# A two-helix minibinder on an arginine-lined helix: a walk through the replacements

Our target is a DUF4174 domain-containing protein from Parvibaculaceae, possibly one domain of a longer sequence.

Target sequence: MAQMEQFQWTYRPLVVIAQSDDEPALRDLHIVLRQSRDALADRDVLVVTVAGDDVTAWNPALDEAPDHSFDATRLRATYGQAGAAISIALVGKDGDIKDRGTVPGDIQDMMDLIDTMPMRQREIQAREREMERREEIENRMWGDESFGR

The site is mostly one helical stretch, from Pro118 to Ile137. It is rich in arginine, with Arg122, Arg129 and Arg133 prominent, but Glu130 adds a negative charge and Ala126 a small nonpolar patch. Beside it, loops contribute Trp9, Thr10 and Asp94.

The binder is a minibinder of 83 residues.

Starting design: SLEKLIEAVEEAYFEMPAMGPPPDEELAKKLRRLAGMAFYYADKYEENPNDPEIAKKAEETAKEFLEASKEYFKIMDEEEAKN

In silico complex, binder last:
Amino acid sequence: MAQMEQFQWTYRPLVVIAQSDDEPALRDLHIVLRQSRDALADRDVLVVTVAGDDVTAWNPALDEAPDHSFDATRLRATYGQAGAAISIALVGKDGDIKDRGTVPGDIQDMMDLIDTMPMRQREIQAREREMERREEIENRMWGDESFGR
Amino acid sequence: SLEKLIEAVEEAYFEMPAMGPPPDEELAKKLRRLAGMAFYYADKYEENPNDPEIAKKAEETAKEFLEASKEYFKIMDEEEAKN
Repeated sequence: MAQMEQFQWTYRPLVVIAQSDDEPALRDLHIVLRQSRDALADRDVLVVTVAGDDVTAWNPALDEAPDHSFDATRLRATYGQAGAAISIALVGKDGDIKDRGTVPGDIQDMMDLIDTMPMRQREIQAREREMERREEIENRMWGDESFGR
Repeated sequence: SLEKLIEAVEEAYFEMPAMGPPPDEELAKKLRRLAGMAFYYADKYEENPNDPEIAKKAEETAKEFLEASKEYFKIMDEEEAKN
């Protein structure tokens, strides 16, 4: 909890855990995550990877590695799963674990799960309302669309 | 009403990125955190509308967001005026 506090409410951490950075399943997963960058960014996902004793973070929206003070041992203790080459944990903006996975295909299922969450639906609806509002302002500046329609 | 406060938070929160890069990164981070908290408590209130502590937390968080957002939009307006 304390490790994720700086990202809580703003991001949905996707915590990826592997025994080492040489794990082939980790490489395959990172390919999928990179290909999904826009989908991850749209959902405010922050990717946190634990490989061996190393922790890295990736913000898809900015394509940046934000500063962090993560501890690999504590991340493994909180988010790890026994018996798999990789562990994936999806954490909500509230700090609770929402889903767990072990294979790259689980990423799409996790994105689909995010889309069912009330906070995500609120985000989508609010963004749509703001875009409609800005479009109406823009239409008044260029002429009333109701004139021709 | 709580619904109107949350609606105002939603409008302001999504207007922030439409206005361009944040002029103050720490203020933007604060606003994003407050918006997420306000949305969380609003969702919890919808699940349990008879819990006054949830409604109070939602209202307090929304008001804090809206107050801080005044400074954010003031800075954005000043940046726009500079050319």

Its helix 1 brings Glu10, Glu11, Phe14 and Glu15 to the target's arginine-rich helix. Its helix 2 brings Met37 and Tyr40 to the target's Trp9, and Asp43 and Glu46 to Arg122.

Structures and binding outcomes alike are computed, not measured. Each step starts from the baseline, the best design so far. Try guessing each result before you hear it.

## Step 1: E10N + G36P + D43N

In the binder, Glu10 forms salt bridges with target Arg122 and Arg129, and Asp43 pairs with Arg122 and hydrogen-bonds to the backbone of Met119. Gly36, on helix 2, only grazes Trp9 and Met119.

The E10N + G36P + D43N variant is likely to bind the target far less avidly than the baseline, which stays as it was. The model finds no trustworthy placement, so there are no new contacts to read. Two acids facing arginine become neutral, a likely cost, but proline in a helix may also hurt.

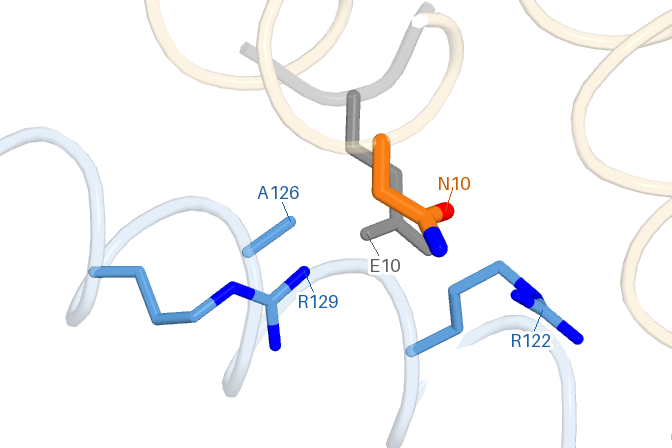
E10N laid onto the earlier pose, near target Arg122, Ala126 and Arg129, with the old side chain gray, the new one orange and the target blue. Each close-up shows one of several predicted models, with close polar atoms joined by dashes; the description keeps to bonds found in a majority of the models.

## Step 2: E7D + E15Q

Glu7 has no steady target contact. Glu15, on helix 1, forms a salt bridge with Arg133 but also sits near the like-charged Glu130.

It is E7D + E15Q whose consequences for binding are reported here: binding is predicted to worsen greatly, and the baseline stands. Again the pose is unreliable. Glutamine gives up the charge that pairs with Arg133, a plausible loss, though the two replacements are not separated.

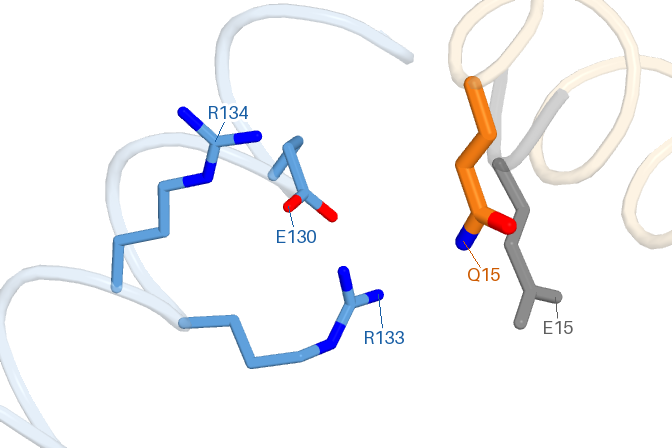
E15Q beside target Glu130, Arg133 and Arg134.

## Step 3: F14V

Phe14, in the middle of helix 1, lies against target Glu123, Ala126, Arg127 and Glu130.

If you make F14V in this binder, predicted binding to the target goes up by a large margin. Val14 is carried forward into the baseline. It touches Ala126, Arg129 and Glu130, and the whole pose shifts: Tyr13 now meets Ala126 and Pro17 meets Glu130, while Glu10 loses its bridge to Arg129. The likely reason is size, with the smaller side chain letting the helices settle differently.

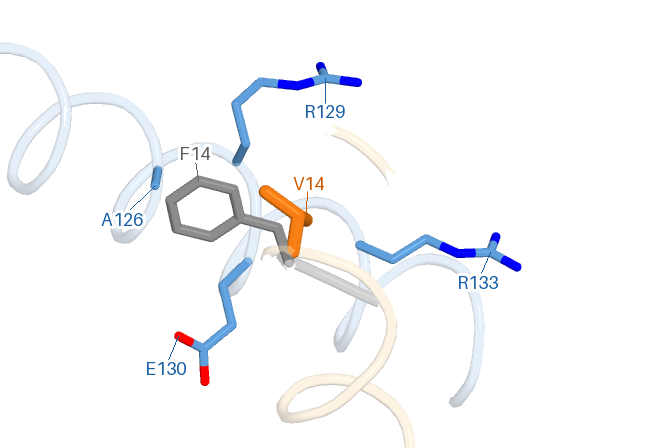
F14V, with the old binder laid onto the new pose, near target Ala126, Arg129, Glu130 and Arg133.

## Step 4: D43N

Here is Asp43 again, this time alone. It contacts Pro118, hydrogen-bonds to the backbone of Met119 and bridges to Arg122.

The D43N variant is likely to bind the target far less avidly than the baseline, so Asp43 stays. Asn43 still touches Pro118, and it hydrogen-bonds to that residue's backbone and to Arg122. What it lacks is the negative charge, which probably matters beside an arginine.

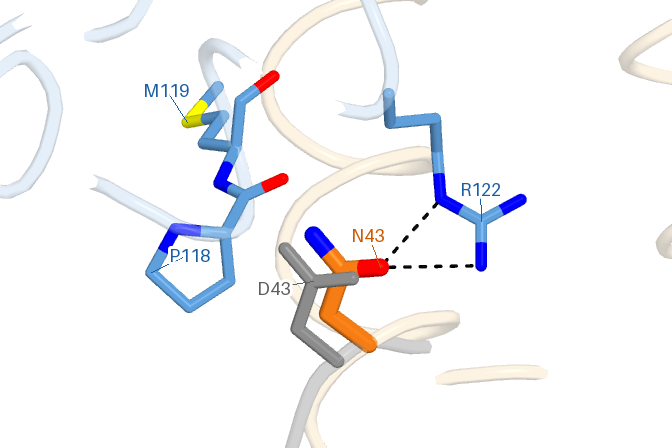
D43N near target Pro118, Met119 and Arg122.

## Step 5: V14G + A18I + F39E

Val14 touches Ala126, Arg129 and Glu130. Ala18, one turn further along helix 1, meets Arg133 and Arg134. Phe39, on helix 2, rests on Arg122.

It is V14G + A18I + F39E whose consequences for binding are reported here: binding is expected to worsen greatly, and none of the three is kept. The model cannot place this variant reliably. Glycine offers no side chain to cover Ala126, which may contribute, but the blame cannot be divided.

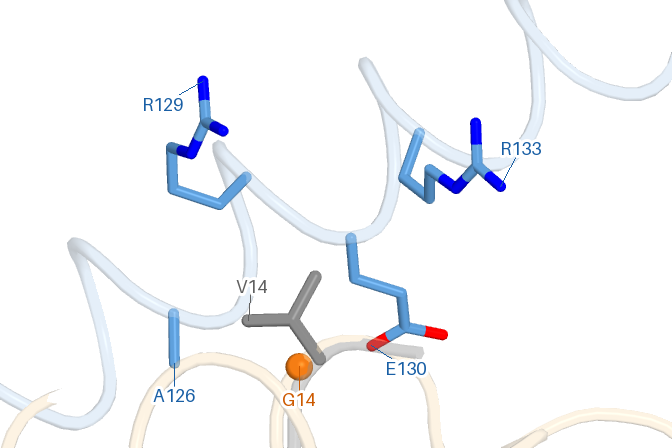
V14G laid onto the earlier pose, near target Ala126, Arg129, Glu130 and Arg133.

## Step 6: E15R + M19Y + Y40L

Glu15 bridges to Arg133, Met19 lightly brushes Ile137, and Tyr40 touches Trp9, Asp94 and Met119.

If you make E15R + M19Y + Y40L in this binder, predicted binding goes down sharply, and the baseline holds. Tyr19 gains several contacts, among them Arg127 and Glu130, yet Arg15 has no steady partner and Leu40 keeps only Trp9. An arginine facing target arginines is probably repelled, though the three changes arrive together.

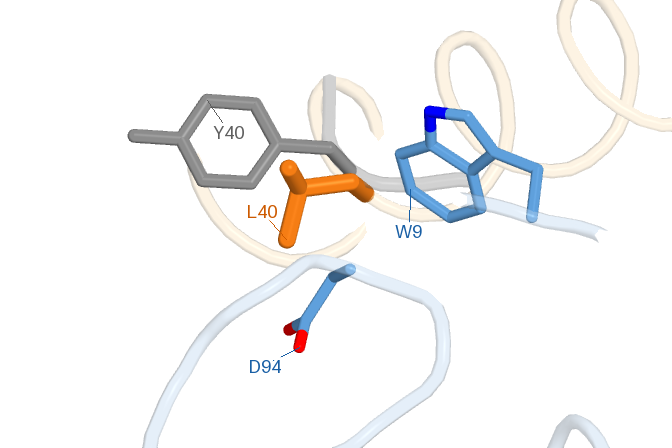
Y40L, with the old binder laid onto the new pose, near target Trp9 and Asp94.

## Step 7: P17N + M37F

Pro17 touches Glu130, and its backbone hydrogen-bonds to Arg134. Met37 sits on Trp9.

The P17N + M37F variant is likely to bind the target far less avidly than the baseline, which is unchanged. With no dependable pose, the contacts cannot explain why, nor say which replacement matters more.

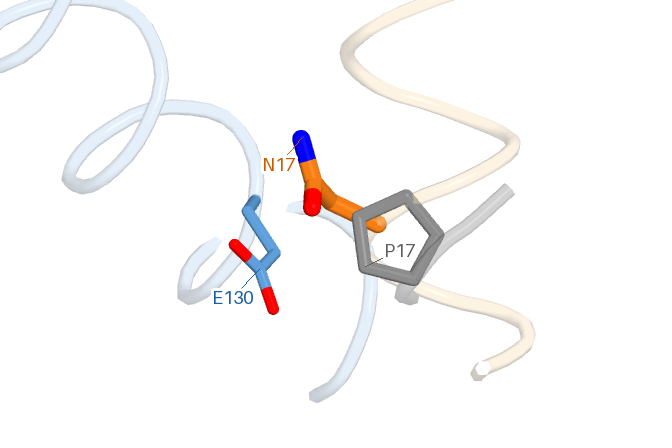
P17N laid onto the earlier pose, near target Glu130.

## Step 8: E10D + E15N + F39L

Glu10 bridges to Arg122, Glu15 to Arg133, and Phe39 rests on Arg122.

It is E10D + E15N + F39L whose consequences for binding are reported here: binding is predicted to worsen greatly, so all three are dropped. Asp10 keeps its bridge and Leu39 touches Met119 and Arg122. Asn15, however, turns to Arg129 and leaves Arg133. Losing the charge at 15 is a likely contributor, not a proven one.

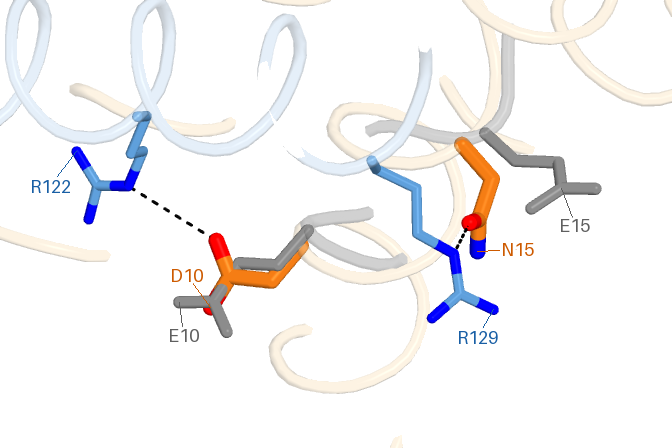
E15N and E10D, with the old binder laid onto the new pose, near target Arg122 and Arg129.

## Step 9: M37Q + D43V

Met37 sits on Trp9. Asp43 has the contacts we met before: Pro118, the Met119 backbone and Arg122.

If you make M37Q + D43V in this binder, predicted binding goes up, and both replacements join the baseline. Gln37 still covers Trp9, and Val43 touches Pro118, Met119 and Arg122. Valine also lacks the charge, but unlike asparagine it offers a nonpolar surface to Pro118 and Met119, which may compensate. The share due to Gln37 is unknown.

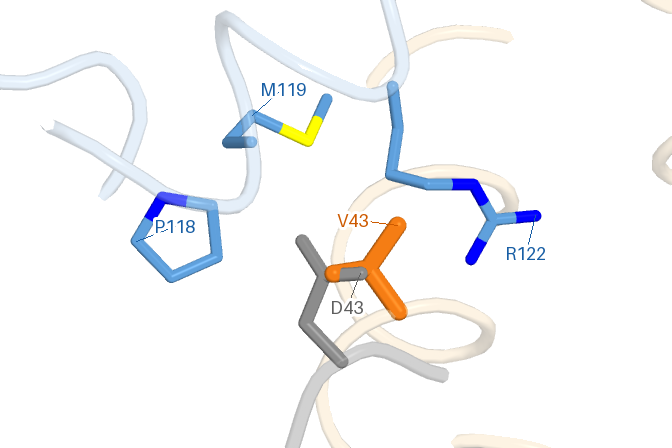
D43V near target Pro118, Met119 and Arg122.

## Step 10: A18V

Ala18 touches Arg133 and Arg134, and here it changes alone.

The A18V variant is likely to bind the target less avidly than the baseline, so Ala18 remains. Val18 keeps both contacts and adds Ile137. The contacts do not explain the drop.

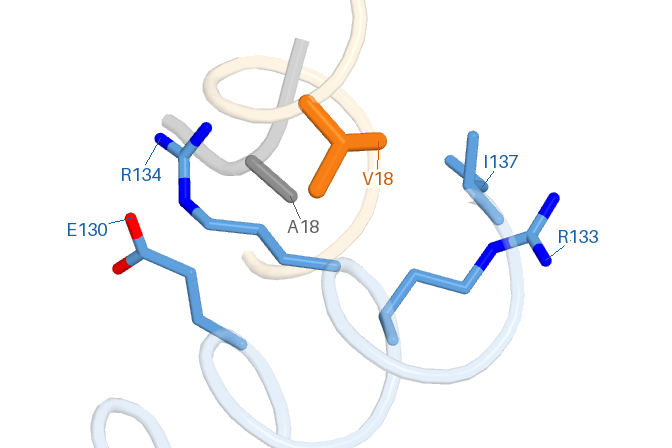
A18V near target Glu130, Arg133, Arg134 and Ile137.

## Step 11: P17L + V43N

Pro17 touches Glu130 and hydrogen-bonds through its backbone to Arg134. Val43 covers Pro118, Met119 and Arg122.

It is P17L + V43N whose consequences for binding are reported here: binding is expected to worsen greatly, and the baseline stays. Leu17 gains Ala126 but loses the backbone hydrogen bond. Asn43 gains a hydrogen bond to Arg122 but loses Met119. Putting a polar group where valine met nonpolar neighbors may be part of the cost.

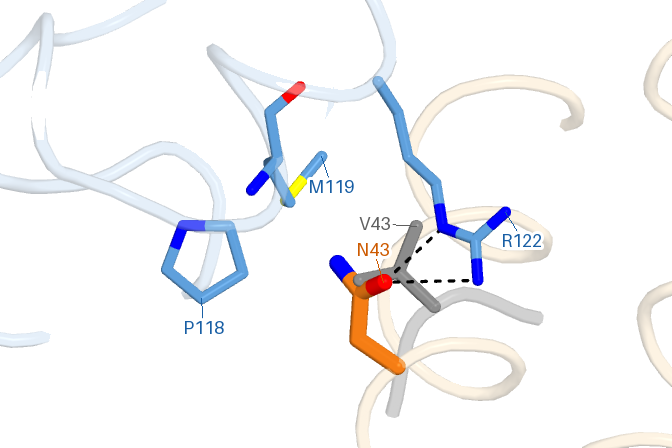
V43N near target Pro118, Met119 and Arg122.

## Step 12: E10D + R33I + V43N

Glu10 bridges to Arg122, Arg33 lightly touches the loop at Gln8, Trp9 and Thr10, and Val43 covers Pro118 and its neighbors.

If you make E10D + R33I + V43N in this binder, predicted binding goes down sharply, and nothing is carried forward. The model settles on no dependable pose, so the cause stays open.

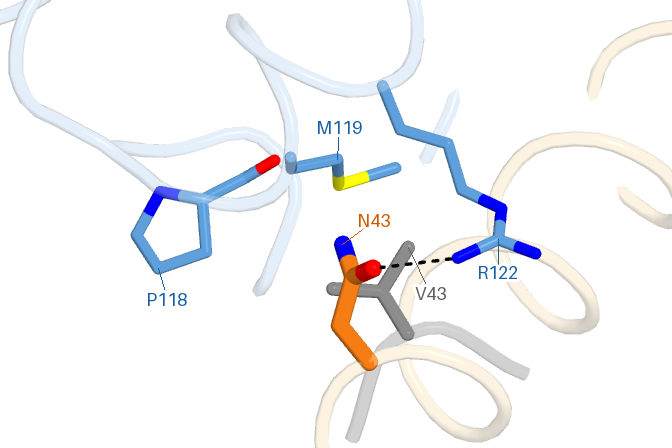
V43N, in this combination, near target Pro118, Met119 and Arg122.

## Step 13: E10Q

Glu10 bridges to Arg122. Glutamine is close in size but neutral, so this is a clean test of charge.

The E10Q variant is likely to bind the target far less avidly than the baseline, and Glu10 stays. Gln10 merely grazes Arg122, and neighboring Glu11 loses its bridge to Arg129. The missing negative charge is the likely reason.

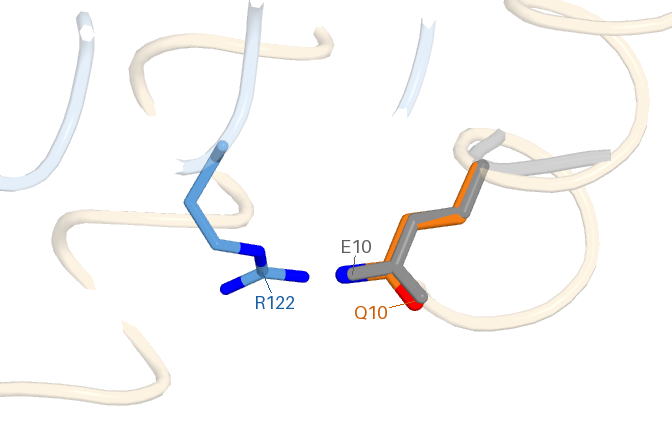
E10Q near target Arg122.

## Step 14: E10D + R33I

Glu10 bridges to Arg122, and Arg33 makes light contact with Gln8, Trp9 and Thr10.

It is E10D + R33I whose consequences for binding are reported here: binding is predicted to worsen greatly, and the baseline holds. Asp10 keeps the bridge, and Ile33 still grazes the loop, now reaching Gln6 too. Val14 loses Glu130 and Tyr41 loses Trp9. These contacts do not settle which replacement is responsible.

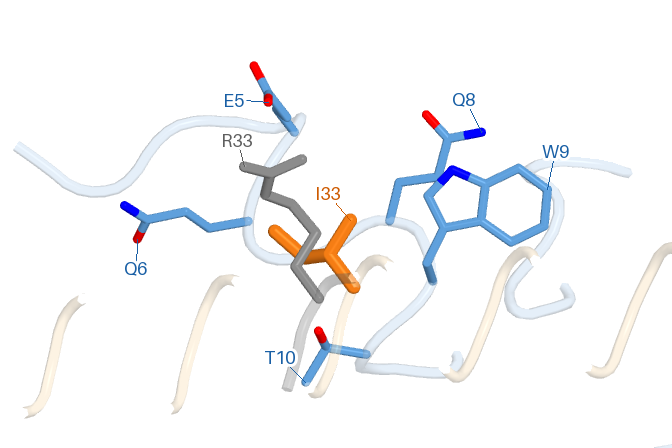
R33I near target Glu5, Gln6, Gln8, Trp9 and Thr10.

## Step 15: P17L + A18V + V43N

Pro17 touches Glu130, Ala18 touches Arg133 and Arg134, and Val43 covers Pro118, Met119 and Arg122.

If you make P17L + A18V + V43N in this binder, predicted binding goes down, and the baseline is kept. Leu17 reaches Ala126 and Glu130, Val18 reaches Glu130 and Arg133, and both hydrogen-bond through their backbones to Arg134. Asn43 loses Met119 and Arg122 packing, though it hydrogen-bonds to Arg122. Its polarity may again be a poor fit.

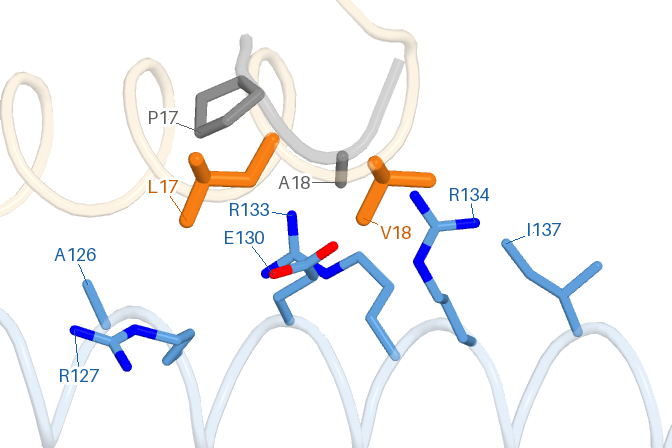
A18V and P17L near target Ala126, Arg127, Glu130, Arg133, Arg134 and Ile137.

## Step 16: E10D + P17L + A18V

The same helix 1 pair returns, with Val43 left alone and Glu10, the partner of Arg122, shortened instead.

The E10D + P17L + A18V variant is likely to bind the target more avidly than the baseline, and all three are carried forward. Asp10 keeps its bridge. Leu17 covers Ala126, Arg127 and Glu130, Val18 covers Glu130 and Arg133, and both backbones hydrogen-bond to Arg134. Added nonpolar surface is a plausible reason, but the three cannot be credited separately.

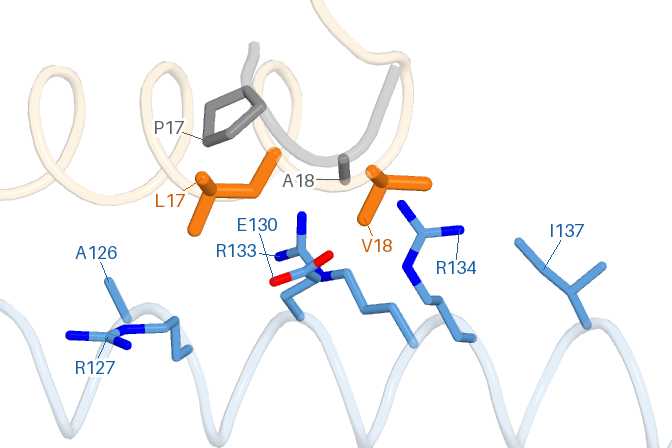
A18V and P17L, in this combination, near target Ala126, Arg127, Glu130, Arg133, Arg134 and Ile137.

## Step 17: F39M

Phe39 touches Met119, Arg122 and Glu123.

It is F39M whose consequences for binding are reported here: binding is predicted to hold about level, and Phe39 stays in the baseline. Met39 keeps Arg122 and Glu123 but loses Met119. Both side chains are large and nonpolar, which may be why little changes.

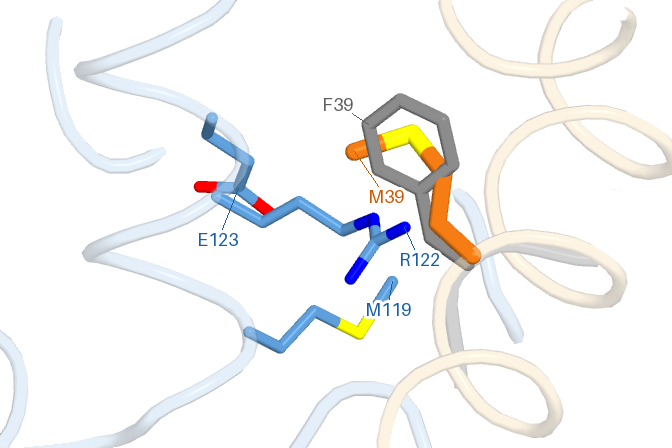
F39M near target Met119, Arg122 and Glu123.

## The final design

The best design is therefore the one from step 16. It carries E10D, F14V, P17L, A18V, M37Q and D43V, and is predicted to bind far better than the start.

Final design: SLEKLIEAVDEAYVEMLVMGPPPDEELAKKLRRLAGQAFYYAVKYEENPNDPEIAKKAEETAKEFLEASKEYFKIMDEEEAKN

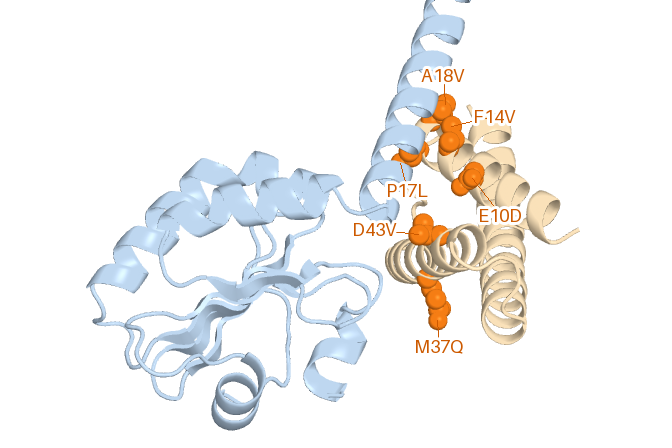
The whole final complex, with the target pale blue, the binder pale orange and the side chains that differ from the start as orange spheres.

## What this target wants from a binder

The predictions favor negative charge on helix 1 facing the target's arginines. Position 10 should be acidic: glutamine alone costs a lot, while aspartate keeps the bridge to Arg122 and appears in the best design. Position 15 looks best as glutamate, near Arg133; glutamine, arginine and asparagine all sit in losing variants, though never alone. Glu11 and Glu46 also form salt bridges in the final model, but were never varied.

Between those charges, the predictions favor modest nonpolar side chains. At 14, valine clearly beats phenylalanine near Ala126. At 17 and 18, leucine and valine work together beside Asp10, yet valine at 18 alone is worse, so treat them as a set.

On helix 2, avoid asparagine at 43: it loses alone in place of aspartate, and in every combination that replaces valine. Valine there suits Pro118 and Met119. Position 39 accepts phenylalanine or methionine. Keep Tyr40 over Trp9 and Asp94, and Arg33 by the loop, with less certainty, since their replacements were tested only in company. Glutamine at 37 is compatible with Trp9, but its own contribution remains unknown.